User: The target is a DUF3168 domain-containing protein from Sphingomonadaceae.

Target sequence: MIDPSLPLQAAIFAALRSEGVVNVFATVPAGTALPWTVIGDDQILSAYESAEMYECFADVHVFGKKPQHKEQAALVMTALNAPIVIENFGIVEYGFEESRNVDEKDNQVGHVVMTFRFLVQPL

Starting nanobody, numbered sequentially along the chain: QVQLVESGGGLVQSGDSLRLSCTASGRTISGWFLGWYRQAPGKRRELVADINPDGKPVYADSVKGRFTISRDNTKDTVYLQMNSLKPEDTAVYYCNAIDVSGIPYYWGKGTQVTVSS

In silico complex, binder last:
Amino acid sequence: MIDPSLPLQAAIFAALRSEGVVNVFATVPAGTALPWTVIGDDQILSAYESAEMYECFADVHVFGKKPQHKEQAALVMTALNAPIVIENFGIVEYGFEESRNVDEKDNQVGHVVMTFRFLVQPL
Amino acid sequence: QVQLVESGGGLVQSGDSLRLSCTASGRTISGWFLGWYRQAPGKRRELVADINPDGKPVYADSVKGRFTISRDNTKDTVYLQMNSLKPEDTAVYYCNAIDVSGIPYYWGKGTQVTVSS
């Protein structure tokens, strides 16, 4: 049994950077200017025990001065609503699940959370 | 561990060019994501340019057309060619390297660039 979580995070990072998304982090370094794209938590579910498949949900957080966050979110959509390359895993299915705005204390800061689904199988 | 060392900063006149270099030691960075950030006094650290492992660059709007990022993987080095420098380019420039996993960043100590009018 191979855990897809770290390969998935690396694949998301690489896909976002390849599409031109800037300031992609798992943890934002202190003092970094907006915009940010933060790779959030994932959720890994066993999909087919006999086939050793994993259903993965990944959250990506986009922060930016309004409306700059919307521009970055569009790039995230293009990068991740796609069969990204996950080392040692094949993608069986993929897709965008949902997008939602999150209120920030600073009214001028936009924050969007985007969720993507990947059904993967070890190679 | 990776150690990043920047060089090539200095004091120049408006309109001049400089080339910054950043060399990694400890590990090869040939598959890594590399970049240049800058921080002026009293400001947040901002992205200047990124370069992907395949050589595809991204630039901040304020430097497009003037700066060029490049990499030499055989020397574990990333470069920033800065042309048509302006006083607003005055800052400490930091090299950044991120391995293929996207987990934690390595930063250099920075090199000062000062552009006089």

Reply: The structures and binding effects described here, however plausible, are computed rather than measured.

User: What does S101->G/Y105->D do to the binder?

Reply: Predicted binding is reduced, so the starting design remains the baseline. In CDR3, S101 grazes target Q9 and A10, while Y105 lies against target F25 and P29. The variant cannot be placed reliably. A charge beside that nonpolar patch may be costly, though glycine could also loosen the loop.

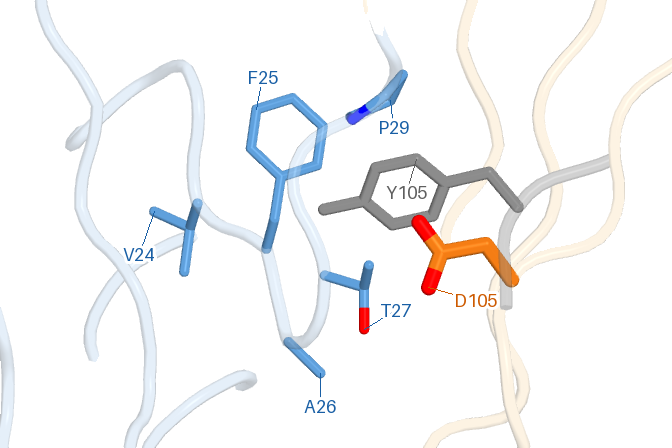
Binder Y105->D near target F25 and P29, with the old side chain gray, the new one orange and target residues blue. Each close-up shows one of several predicted models, with close polar atoms joined by dashes; the text follows the consensus of the predictions, so the two can differ.

User: What about V58->L in CDR2?

Reply: It ranks about the same and is not kept. Valine rests against target V22; the longer leucine also reaches target G20, with no evident benefit.

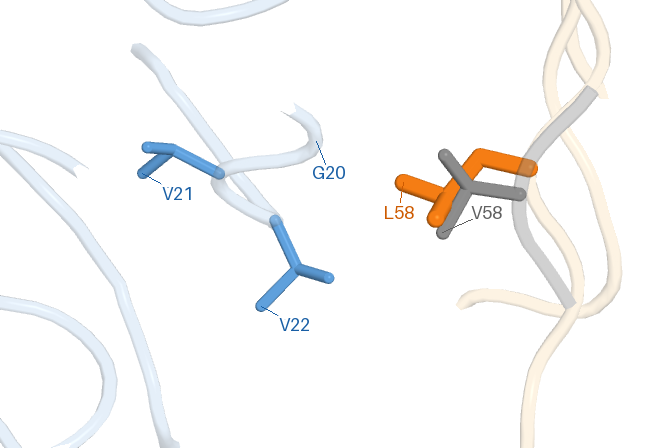
Binder V58->L beside target G20, V21 and V22.

User: And V100->G in CDR3?

Reply: This variant ranks higher and becomes the baseline. Both residues only brush target A10 and F13, so the contacts do not explain the gain. Glycine may let the loop bend more comfortably.

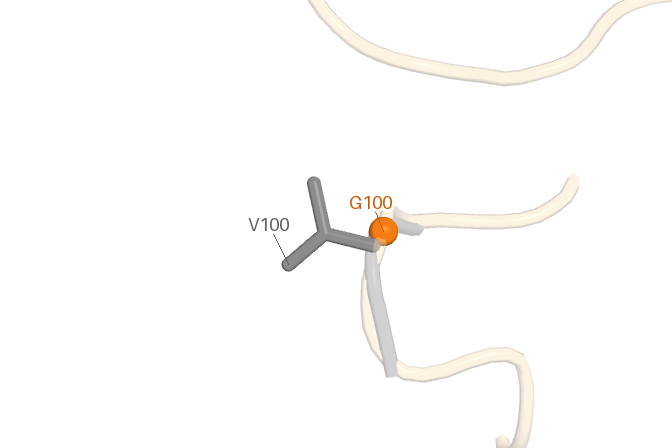
Binder V100->G, with no target residue close enough to draw.

User: How does F33->Y/S101->R fare?

Reply: The modelled interface improves, and both mutations are kept. In CDR1, tyrosine sits against target F13 and R17 as phenylalanine does, retaining the ring while adding a hydroxyl. Arginine at 101, like serine, only skims target Q9 and A10. With contacts so similar, neither mutation can take the credit.

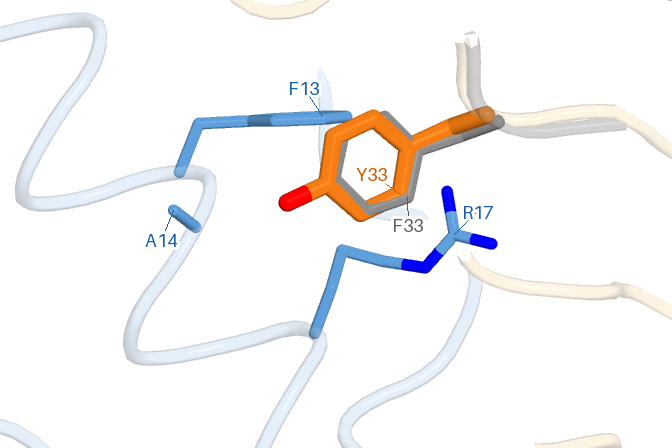
Binder F33->Y beside target F13, A14 and R17.

User: What happens with V58->L/Y105->I?

Reply: Predicted binding is improved, making this the baseline. Binder position 58 meets target G20 and V22 either way. Isoleucine at 105 gives up tyrosine's contact with target P29 and finds no lasting partner here, while binder L47 leaves target V22. These losses do not explain the gain. V58->L alone is neutral in its earlier setting, which points tentatively to position 105 or the combination.

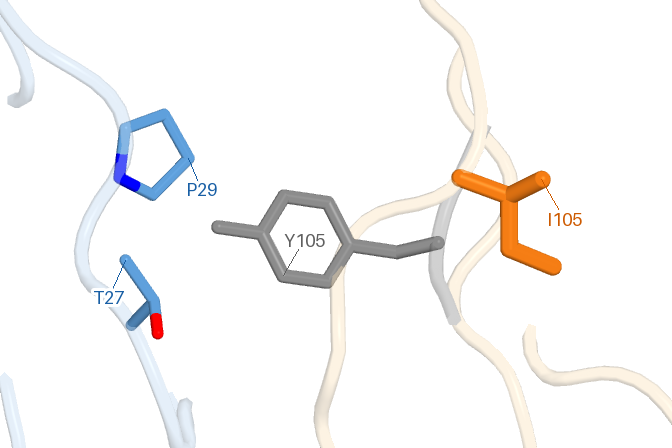
Binder Y105->I near target T27 and P29.

User: What about Y33->D/K56->R?

Reply: It ranks far lower and is dropped. In the baseline, Y33 lies against target F13 and R17, and K56 hydrogen-bonds to the backbone of target S18. No dependable binding mode emerges for the variant. Trading a broad ring for a small charged group is a plausible cause, but the mutations are not separated.

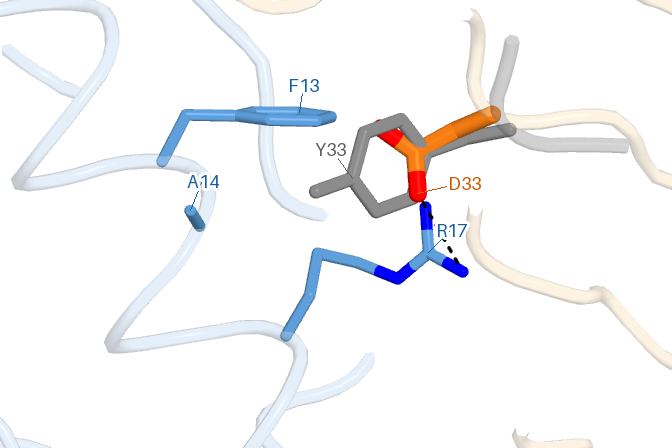
Binder Y33->D with target F13, A14 and R17.

User: And I103->L in CDR3?

Reply: The variant ranks higher, and L103 joins the baseline. Isoleucine scarcely reaches target Q9, whereas leucine nestles among target Q9, F13 and A26. The two are equal in size, so shape probably matters: leucine branches farther from the backbone and seems to fit this largely nonpolar spot better.

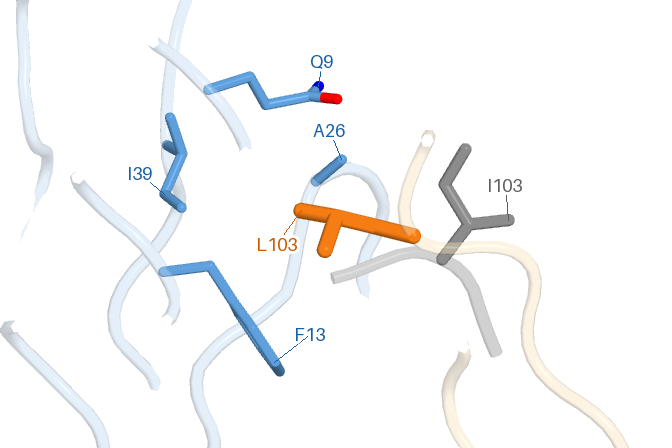
Binder I103->L with target Q9, F13, A26 and I39.

User: What does I51->N/L58->N do?

Reply: The modelled interface deteriorates sharply, so the baseline stays. Binder I51 grazes target R17, and L58 covers target G20 and V22; neither asparagine holds a consistent contact. The binder shifts, and its K56 loses the hydrogen bond to target S18. A polar amide probably suits the V22 patch poorly, and replacing I51 may also unsettle CDR2.

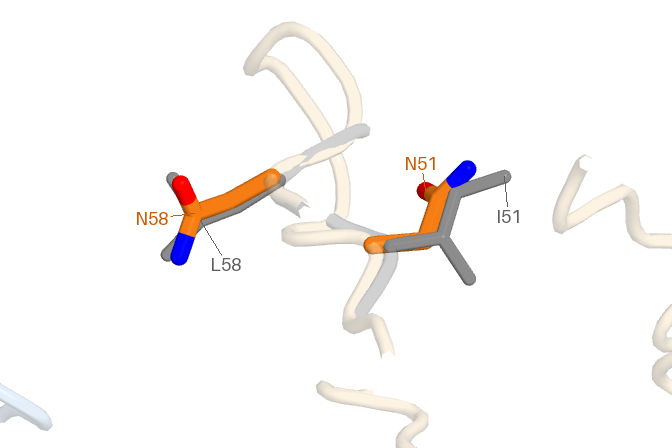
Binder I51->N/L58->N, with the old binder laid onto the new pose and no target residue close enough to draw.

User: How about Y33->M?

Reply: Predicted binding is greatly reduced, and tyrosine stays. Methionine still touches target F13 and R17, but binder D50 no longer fits closely against R17, and binder R44 loses target G31 and T32. A flexible chain may support the surrounding interface less well than a flat ring.

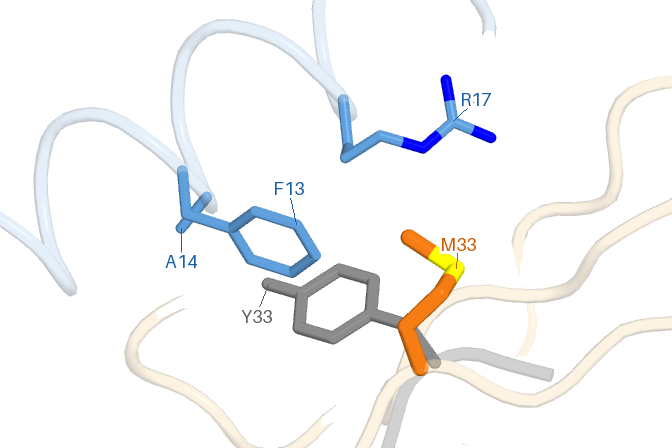
Binder Y33->M beside target F13, A14 and R17.

User: What comes of K56->R/L103->Y?

Reply: This pair ranks lower and is set aside. Arginine preserves lysine's hydrogen bond to the backbone of target S18. Tyrosine at 103 keeps target Q9 but loses F13 and A26, suggesting that the larger, more polar ring fits poorly where leucine sits, though arginine may share the cost.

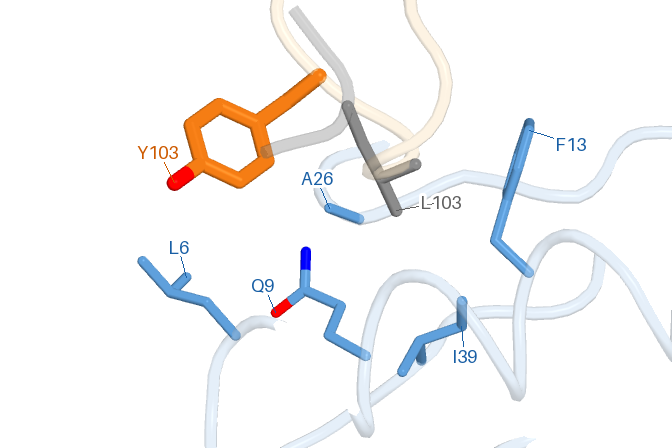
Binder L103->Y with target L6, Q9, F13, A26 and I39.

User: And G100->L/L103->F?

Reply: It ranks far below the baseline, and neither mutation is kept. Position 100 still only brushes target A10 and F13. Phenylalanine at 103 retains target A26 but loses Q9 and F13. Binder I98 also loses target F25, although binder L47 regains target V22. Added bulk at either position may distort CDR3.

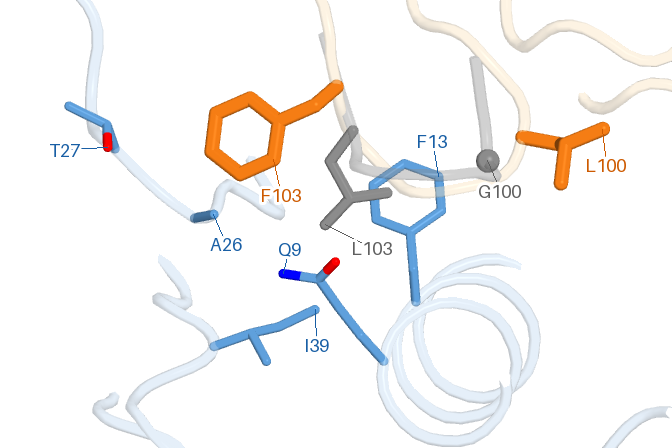
Binder G100->L/L103->F with target Q9, F13, A26, T27 and I39.

User: What does N52->S do in CDR2?

Reply: Predicted binding is strongly reduced, so asparagine remains. N52 lies against target R17 and hydrogen-bonds to both its backbone and its side chain. Serine makes only glancing contact, probably because it is too short to replace the amide's bonds. Renewed contact between binder L47 and target V22 does not compensate.

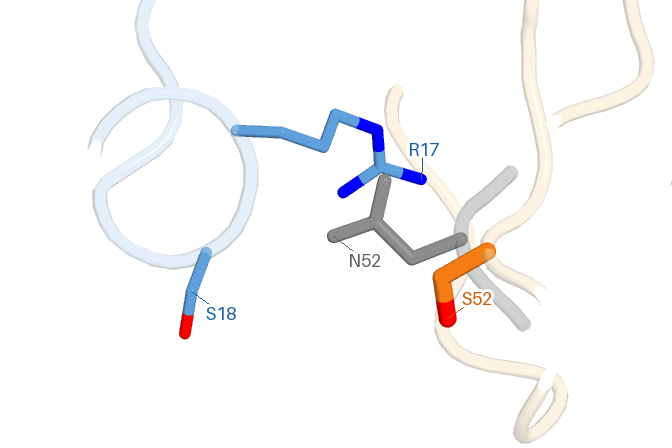
Binder N52->S beside target R17 and S18.

User: What about the pair Y33->F/N52->S?

Reply: The modelled interface deteriorates, and the baseline holds. Phenylalanine keeps target F13 and R17 and adds A14, while serine loses asparagine's hold on R17. Binder L47 picks up target V22, and binder K56 gains a hydrogen bond to target S18. The drop is smaller than with N52->S alone, so tyrosine's hydroxyl appears dispensable, at least alongside serine.

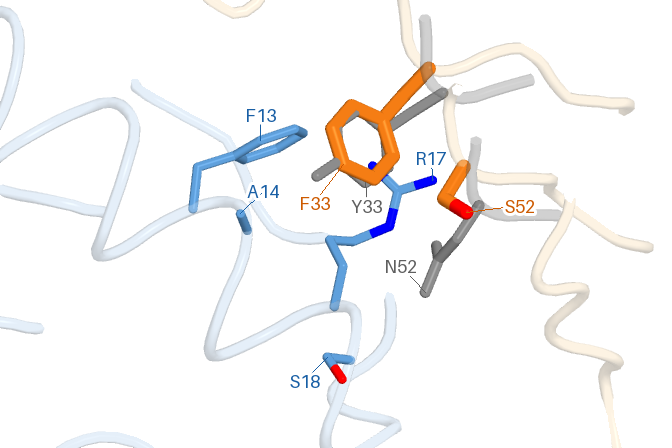
Binder Y33->F/N52->S with target F13, A14, R17 and S18.

User: How does Y33->H/D50->G fare?

Reply: It ranks much lower and is discarded. Baseline Y33 contacts target F13 and R17, and binder D50 forms a salt bridge with that arginine. The variant's placement is uncertain. Removing the negative charge is a likely cost, though the smaller, more polar histidine may contribute.

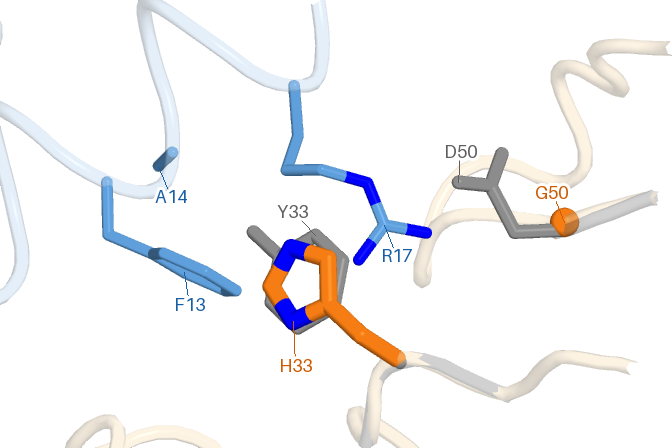
Binder Y33->H/D50->G laid onto the earlier design's pose, with target F13, A14 and R17.

User: And Y33->A?

Reply: Predicted binding is reduced, so it is not adopted. Alanine still meets target F13 and R17, but its methyl group presumably covers less of them than a ring. It costs less than methionine, so size alone does not explain this position.

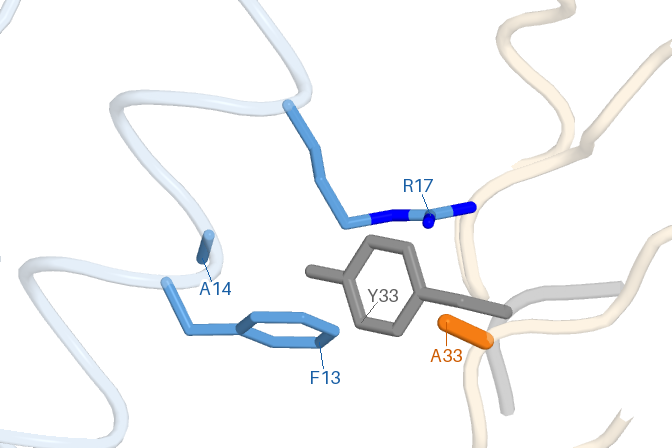
Binder Y33->A beside target F13, A14 and R17.

User: What about Y33->Q?

Reply: Glutamine ranks lower, leaving tyrosine in place. It maintains contact with target F13 and R17 and even hydrogen-bonds to R17, but binder D50 loses its close fit against that residue. The added bond apparently cannot replace an aromatic face.

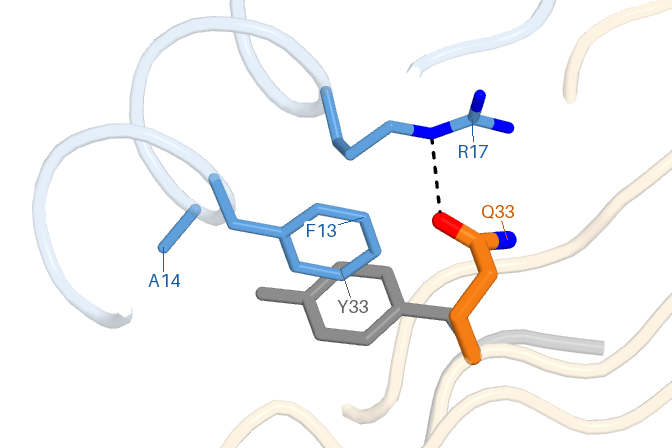
Binder Y33->Q beside target F13, A14 and R17.

User: What happens with Y33->V/G100->S?

Reply: The modelled interface deteriorates markedly, and the pair is dropped. Valine still contacts target F13 and R17, and serine, like glycine, skims target A10 and F13. The differences lie elsewhere: binder R101 gains contact with target A10 and a backbone hydrogen bond to Q9, and binder G102 bonds to the backbone of target A26. Meanwhile, binder D50 loses its packing against target R17, and binder L103 leaves target Q9 and F13. The losses seem to outweigh the gains, and either mutation could be responsible.

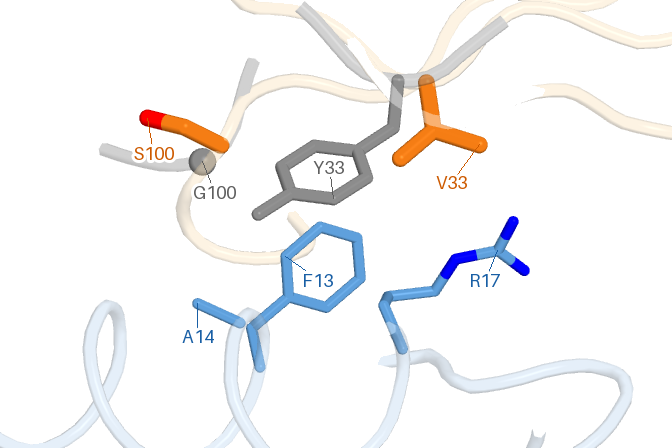
Binder Y33->V/G100->S with target F13, A14 and R17.

User: And L58->F/I105->R?

Reply: Predicted binding is greatly reduced, so the baseline stands. Phenylalanine keeps target V22 but loses G20. In the current baseline, I105 rests against target F25 and P29; arginine retains F25 and hydrogen-bonds to the backbone of target V24, but loses P29. Binder L103 also leaves target F13. Bulk at 58, charge at 105, or both may disturb these nonpolar contacts.

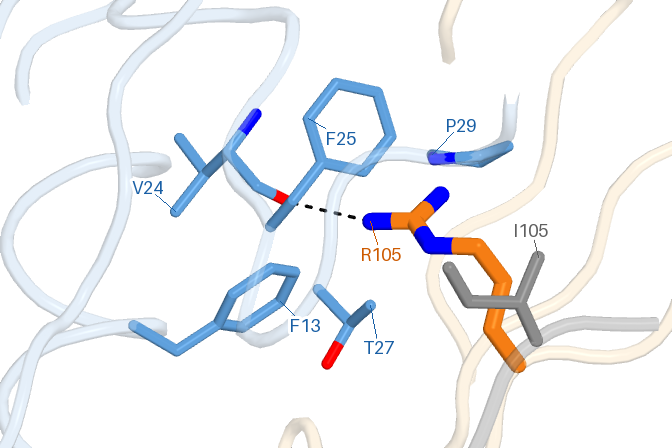
Binder I105->R with target F13, V24, F25, T27 and P29.

User: Which design is best overall?

Reply: The baseline carrying F33->Y/V58->L/V100->G/S101->R/I103->L/Y105->I ranks far higher than the start, and its interface is confidently predicted.

Final sequence: QVQLVESGGGLVQSGDSLRLSCTASGRTISGWYLGWYRQAPGKRRELVADINPDGKPLYADSVKGRFTISRDNTKDTVYLQMNSLKPEDTAVYYCNAIDGRGLPIYWGKGTQVTVSS

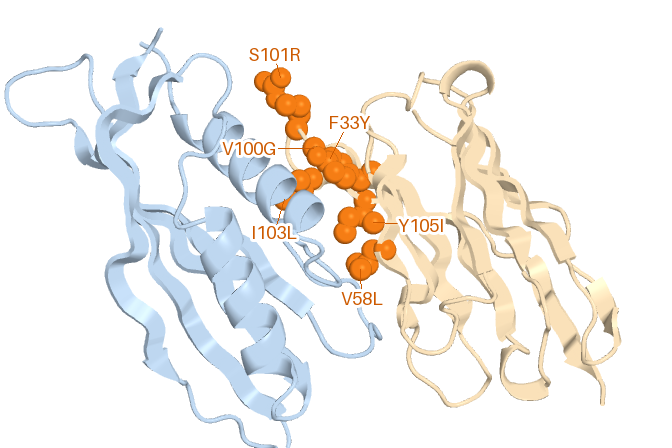
The whole final complex, with the target pale blue, the binder pale orange and side chains that differ from the start as orange spheres.

User: What does this target want from a binder?

Reply: The predictions favor surrounding target R17 with an aromatic ring at binder position 33, which also meets target F13, a salt bridge from D50 and hydrogen bonds from N52. Nearby, binder K56 bonds to the backbone of target S18, and an aliphatic residue at 58 covers target G20 and V22.

In CDR3, they favor glycine at 100 and leucine at 103, the latter against target Q9, F13 and A26. Binder I98 and I105 together supply nonpolar cover for target F13, F25 and P29. Binder R101 forms a salt bridge with target E87 in the final model, though its separate value is unknown.

The binder's framework also takes part, untested by mutation: Y37 hydrogen-bonds to target N23, R44 and R45 hold the target loop from G31 to A33, and W107 meets target P29.

The predictions argue against nonaromatic residues at 33 and serine at 52. Less certainly, since the evidence comes from paired mutations, they disfavor removing D50, asparagine at 51 or 58, rings at 58 or 103, bulk at 100 and charge at 105. Variants that gain hydrogen bonds while losing close packing rank lower here.